# Fitting a nanobody to Sulba_0188

A histidine sits on a helix of the bacterial UPF0102 protein Sulba_0188, amid hydrophobic side chains and a few positive charges. This patch is our nanobody's target. All structures and changes in binding here come from computation, not experiment.

Target: MSVKIGKEAEERACAYLEDEGYAILERNFYSKFGEIDVIALKESTLHFCEVKYSKRYDPIVRITPAKMQKIIKTIHYYLLTHKTRYDYQMDAILITNEKIEIIKNISY

Starting nanobody: EVQLVESGGGLVQAGESLRLSCAASGSTSDIFLSGWYRQPPGKQREGVAAIFEGDDTIYAESVKGRFAISKANAKNTVYLQMNSLRPEDTAVYYCKVMSLFDQYWGQGTQVTVSS

Folding the sequences together gives this model.
Amino acid sequence: MSVKIGKEAEERACAYLEDEGYAILERNFYSKFGEIDVIALKESTLHFCEVKYSKRYDPIVRITPAKMQKIIKTIHYYLLTHKTRYDYQMDAILITNEKIEIIKNISY
Amino acid sequence: EVQLVESGGGLVQAGESLRLSCAASGSTSDIFLSGWYRQPPGKQREGVAAIFEGDDTIYAESVKGRFAISKANAKNTVYLQMNSLRPEDTAVYYCKVMSLFDQYWGQGTQVTVSS
Repeated sequence: MSVKIGKEAEERACAYLEDEGYAILERNFYSKFGEIDVIALKESTLHFCEVKYSKRYDPIVRITPAKMQKIIKTIHYYLLTHKTRYDYQMDAILITNEKIEIIKNISY
Repeated sequence: EVQLVESGGGLVQAGESLRLSCAASGSTSDIFLSGWYRQPPGKQREGVAAIFEGDDTIYAESVKGRFAISKANAKNTVYLQMNSLRPEDTAVYYCKVMSLFDQYWGQGTQVTVSS
């Protein structure tokens, strides 16, 4: 995904999340293990979100096992370094030219 | 399936040490993350320490320098060495292990630190 398209997708994802009642806590959170596109809070649950852009509809969220491990490690880095006591889940935010969809609980 | 058995909790005085153990059995070959969490009285569960397959470790700020997480892969066991204990470390301590698609929790072991 190009840098321009990626920035636009992340902006659209955050705006959508705010409209749905999420509070955006972090964007592009980095650790030595990997990165998280968006960290948001709703109803005392942390949502660690991966933003996926596709020109055409593709209902399957494709995250390789290696990338999934990096994301999970980065989530735990955040949880341990930020003294958070919230429950958490990992979500994908699928963005196409026409719509945005949250795919909940894409890990475990 | 993975089963976890925690041990090593108890009552100690401030400044003393305890070592928690978490023995895993069952289908353990896919575990890539092991950790310890705790639930203080009347509070929500919080993370304490984690160790990854490559032996990288992370710690909550409140326990850095006092606690050490380690593992013995041949025994499928994860340890938490807790030194210089304080009353605020009082909690039920839970072991957690993760594979890519599953997570497993122990039943918890009580640690009580008196002043």

Numbering runs sequentially along each chain rather than by an antibody scheme. Mutations are always in the nanobody, and the parent is the best design so far.

## Design 1

Problem: In CDR2, Asp56 salt-bridges target Lys32 and touches target Phe33, while Ile58 packs against target Phe33, His76, Tyr77 and Leu80. CDR3's Leu100 meets target Pro65, Met68 and Gln69. Are D56E, I58V and L100V worth keeping?

Solution: Yes, predicted binding improves, making this the parent. Glu56 touches both partners without the salt bridge, Val58 loses His76, and Val100 loses Pro65. Binder Glu53 gains a salt bridge to target Lys73, which may outweigh those losses.

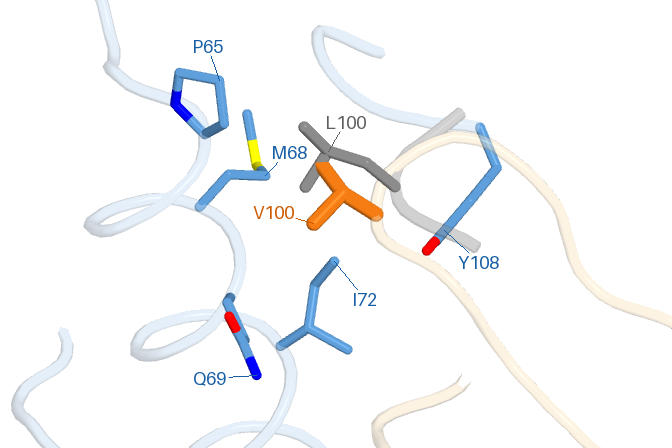
L100V near target Pro65, Met68 and Gln69, with the old side chain gray, the new orange and the target blue. Throughout, dashed lines are the polar contacts of just the one model drawn; the description keeps to bonds found in a majority of the models.

## Design 2

Problem: CDR1's Leu33 rests on target His76. CDR2's Phe52 contacts target Phe33 and Lys73, and Glu53 pairs with that lysine. Are L33F, F52I and E53L a downgrade?

Solution: Yes, a large predicted downgrade, with no reliable binding pose. Losing both an aromatic ring and a charge beside Lys73 may contribute.

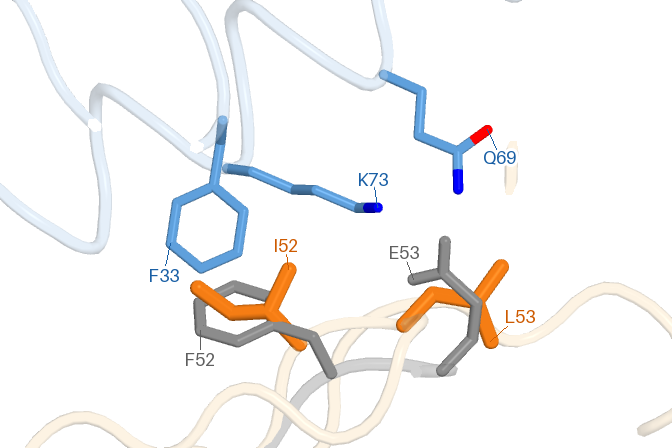
E53L and F52I, overlaid on the parent's pose, near target Phe33 and Lys73.

## Design 3

Problem: Leu33 contacts target His76, and CDR3's Phe101 grazes target Tyr108. Do L33K and F101W leave binding better or worse?

Solution: Far worse, by prediction, and the placement is uncertain. A lysine near target Lys73 could bring repulsion, though the tryptophan may also matter.

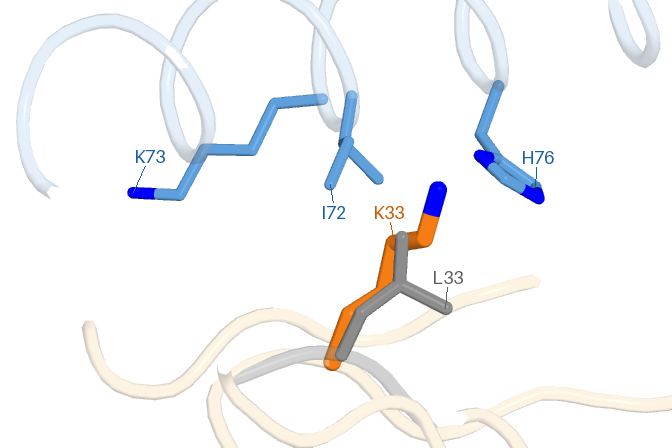
L33K, overlaid on the parent's pose, near target Ile72, Lys73 and His76.

## Design 4

Problem: Val58 lies against target Phe33, Tyr77 and Leu80. Tyr59 brushes target Leu80, and Phe101 target Tyr108. Does binding survive V58M, Y59W and F101M intact?

Solution: No, it is predicted to weaken sharply, with no dependable pose. Larger side chains at 58 and 59 might crowd the helix.

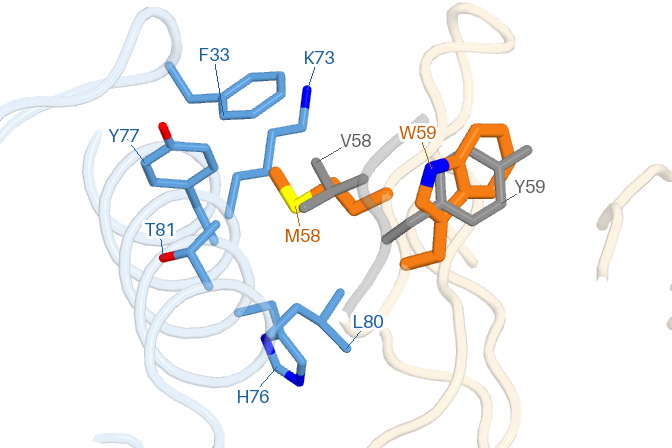
V58M and Y59W near target Phe33, Tyr77 and Leu80.

## Design 5

Problem: CDR1's Phe32 covers target Gln69, Ile72 and Lys73, while CDR3's Lys96 hydrogen-bonds to target His76. Are F32H and K96Q worth adopting?

Solution: No, modelled binding declines steeply and the pose is unresolved. Histidine offers less hydrophobic surface, and the shorter glutamine may not reach His76.

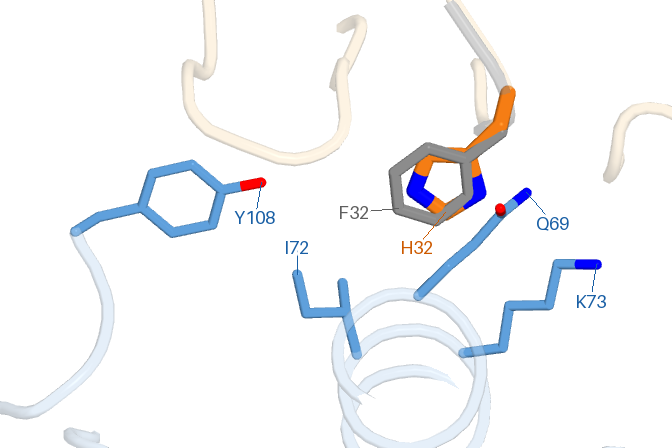
F32H, overlaid on the parent's pose, near target Gln69, Ile72 and Lys73.

## Design 6

Problem: Val58 contacts target Phe33, Tyr77 and Leu80, and Val100 target Met68 and Gln69. CDR3's Asp102 has no steady partner. Are V58A, V100L and D102R a downgrade?

Solution: Yes, a predicted downgrade. Ala58 retains only Tyr77, Leu100 trades Gln69 for Pro65, and Arg102 stays unpaired. Thinner hydrophobic packing at 58 is a plausible cause.

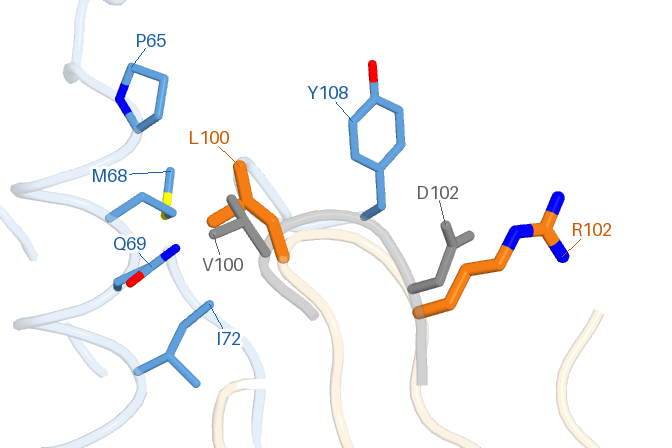
V100L and D102R near target Pro65, Met68 and Gln69.

## Design 7

Problem: Glu53 salt-bridges target Lys73, and Phe101 skims target Tyr108. Do E53D and F101Y leave binding better or worse?

Solution: Better, as computed, so this becomes the parent. Asp53 keeps the bridge, and Tyr101 lightly touches target Pro65 and Tyr108. The shorter acid may hold the lysine with less lost flexibility, but neither mutation is tested alone.

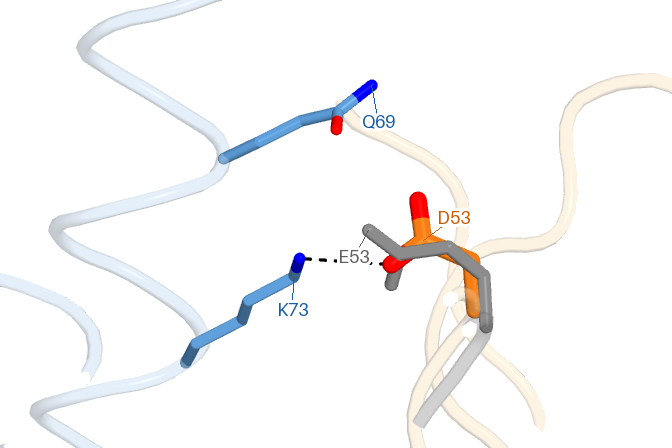
E53D near target Gln69 and Lys73.

## Design 8

Problem: CDR1's Asp30 and Ile31 and CDR2's Asp55 make no lasting target contact. Does binding survive D30G, I31L and D55G intact?

Solution: Yes, predicted binding is about equal, and the parent stays. The replacements find no partners either, which probably explains the tolerance.

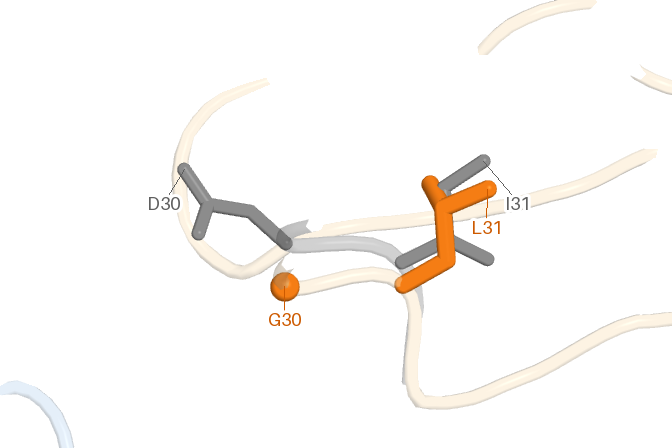
D30G and I31L, with no target residue close enough to draw.

## Design 9

Problem: Phe32 sits against target Gln69, Ile72 and Lys73, and Asp102 now grazes target Tyr108. Are F32Y and D102G worth keeping?

Solution: No, predicted binding declines. Tyr32 keeps its partners, but Gly102 touches nothing steadily. Binder Met98 loses target Ile72, Val100 loses target Met68 and Gln69, and binder Lys43 approaches the like-charged target Arg85. The added hydroxyl or the flexible glycine may unsettle CDR3.

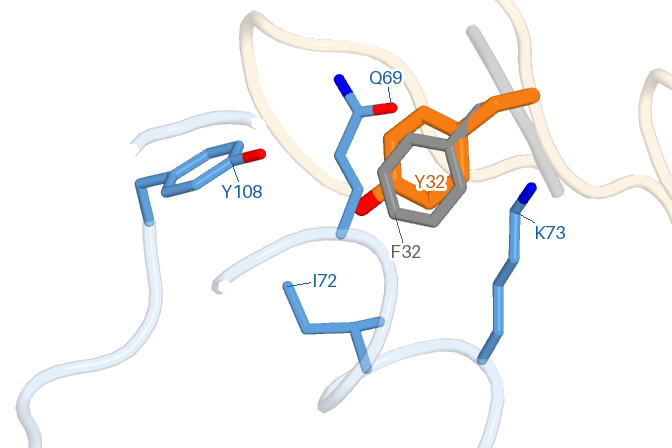
F32Y near target Gln69, Ile72 and Lys73.

## Design 10

Problem: Leu33 meets target His76, Phe52 meets target Phe33 and Lys73, and Tyr101 brushes target Pro65 and Tyr108. Are L33A, F52N and Y101F a downgrade?

Solution: Yes, a severe one in the prediction, with no trustworthy pose. Earlier parents carry Phe101, so suspicion falls on the hydrophobic surface removed at 33 and 52.

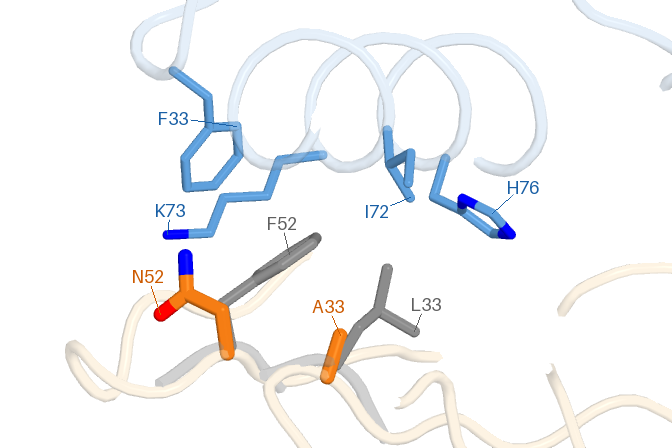
F52N and L33A, overlaid on the parent's pose, near target Phe33, Lys73 and His76.

## Design 11

Problem: Ile31 has no steady partner, and Asp102 just reaches target Tyr108. Do I31L and D102N leave binding better or worse?

Solution: Neither; predicted binding looks about equal, so the parent stands. Leu31 remains unengaged and Asn102 keeps the light touch, suggesting that the charge at 102 is dispensable.

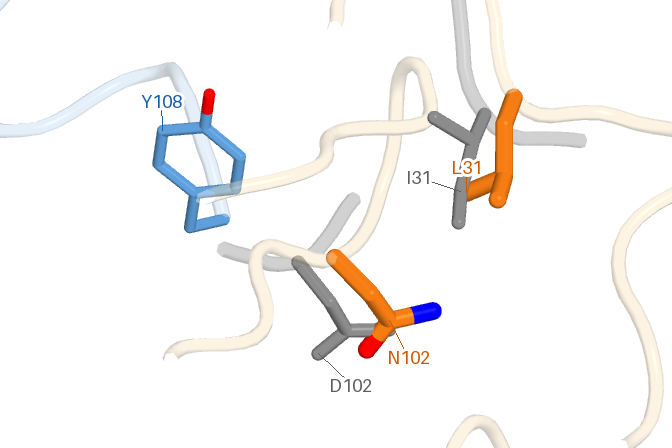
D102N and I31L, with target Tyr108.

## Design 12

Problem: Ile31, Ser34 and Asp55 all lack steady target contacts. Does binding survive I31L, S34A and D55G intact?

Solution: Yes, modelled binding hardly moves, and the parent is retained. No new contacts form, so these positions probably contribute little directly.

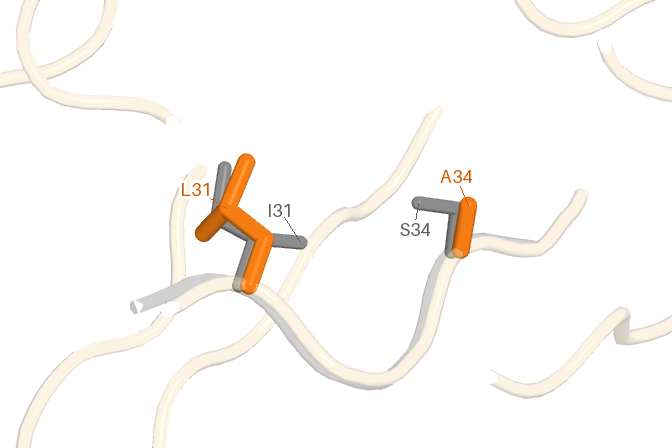
I31L and S34A, with no target residue close enough to draw.

## Design 13

Problem: Leu33 contacts target His76, Val58 contacts target Phe33, Tyr77 and Leu80, and Tyr59 skims that leucine. Are L33A, V58A and Y59D worth adopting?

Solution: No, predicted binding falls greatly, leaving no credible pose. Two alanines likely strip away packing, while aspartate puts charge near a hydrophobic patch.

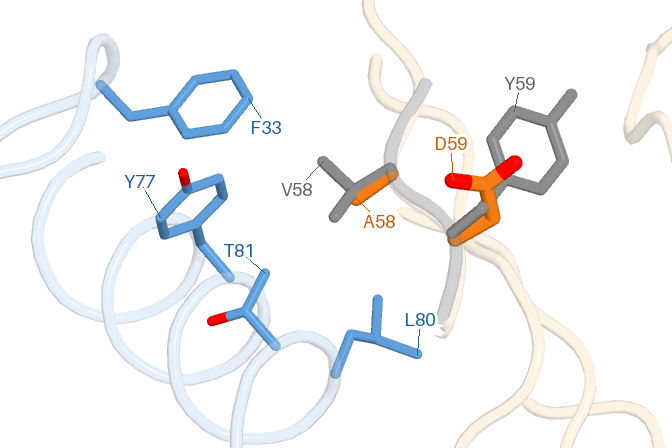
V58A and Y59D, overlaid on the parent's pose, near target Phe33, Tyr77 and Leu80.

## Design 14

Problem: Phe32 touches target Gln69, Ile72 and Lys73, Phe52 target Phe33 and Lys73, and Val100 target Met68 and Gln69. Are F32Y, F52D and V100Q a downgrade?

Solution: Yes, a large computed downgrade, with the placement in doubt. All three make hydrophobic contact points more polar, probably making them costlier to bury.

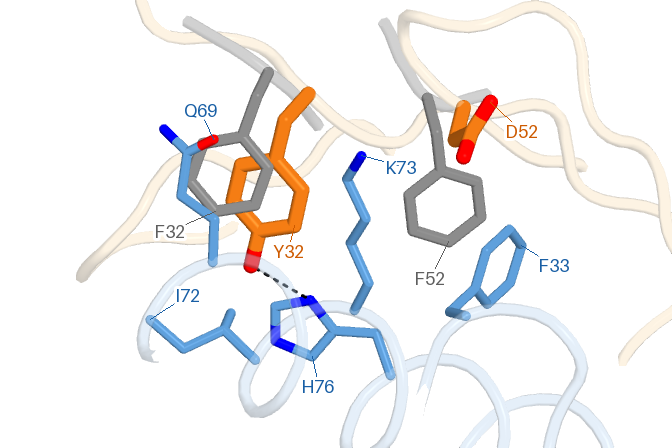
F32Y and F52D near target Phe33, Gln69, Ile72 and Lys73.

## Design 15

Problem: Asp30 and Ile31 have no steady partners, while CDR3's Gln103 packs against target Tyr108. Do D30G, I31L and Q103E leave binding better or worse?

Solution: Better, by prediction, giving a new parent. Gly30 and Leu31 stay unengaged, Glu103 grazes target Tyr88 instead, and binder Asp53 gains a hydrogen bond to target Gln69. The first two mutations appear in the neutral Design 8, which points toward Q103E without isolating it.

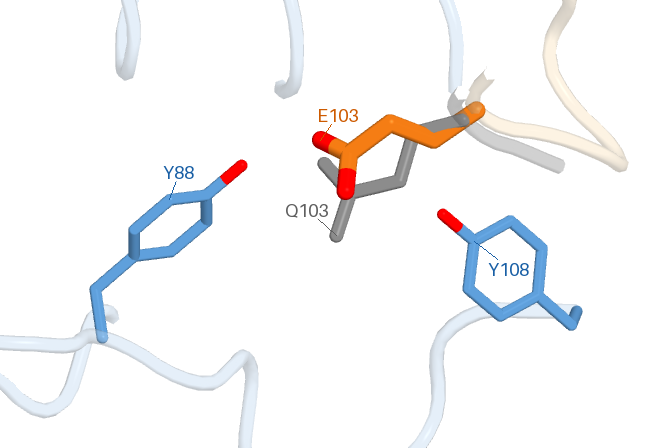
Q103E near target Tyr88 and Tyr108.

## Design 16

Problem: Phe32, Leu33 and Phe52 together cover target Phe33, Gln69, Ile72, Lys73 and His76. Does binding survive F32Y, L33Y and F52Q intact?

Solution: No, it is expected to weaken greatly, and no convincing pose emerges. Added polarity, and bulk at 33, may disrupt the packing.

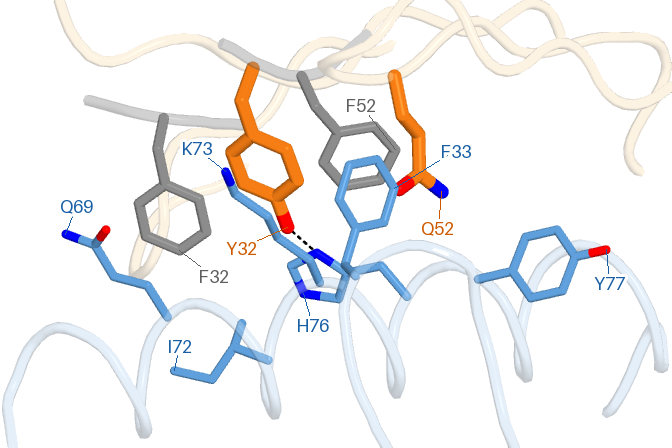
F52Q and F32Y near target Phe33, Gln69, Ile72 and Lys73.

## What the target wants

Design 15 is the best overall, carrying the mutations of Designs 1, 7 and 15. Its predicted binding is far better than the starting nanobody's, and its modelled interface is moderately confident.

Final nanobody: EVQLVESGGGLVQAGESLRLSCAASGSTSGLFLSGWYRQPPGKQREGVAAIFDGDETVYAESVKGRFAISKANAKNTVYLQMNSLRPEDTAVYYCKVMSVYDEYWGQGTQVTVSS

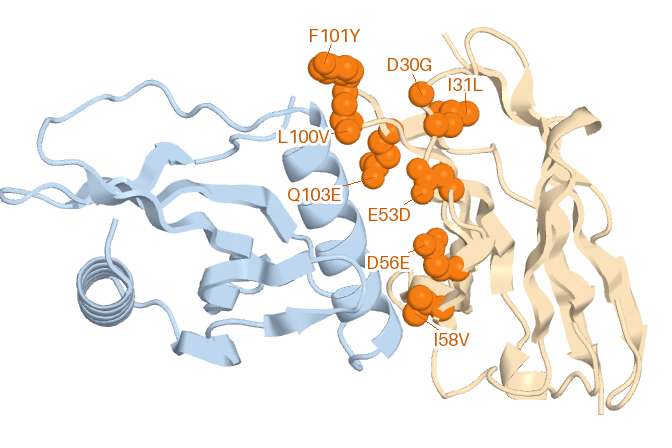
The final complex, with the target pale blue, the binder pale orange and changed side chains as orange spheres.

The predictions favor hydrophobic cover for the target's helical face and its Phe33: phenylalanine at binder positions 32 and 52, leucine at 33, methionine at 98, and valine at 58 and 100. Polar partners complete the modelled fit. Binder Tyr37 and Lys96 hydrogen-bond to target His76, binder Asp53 engages target Lys73 and Gln69, and framework Glu46 pairs with target Arg85.

Binder positions 30, 31, 34 and 55 appear tolerant. The predictions discourage replacing the binder's Phe32, Leu33 or Phe52, or swapping Val58 for alanine or methionine, although each such change comes bundled with others.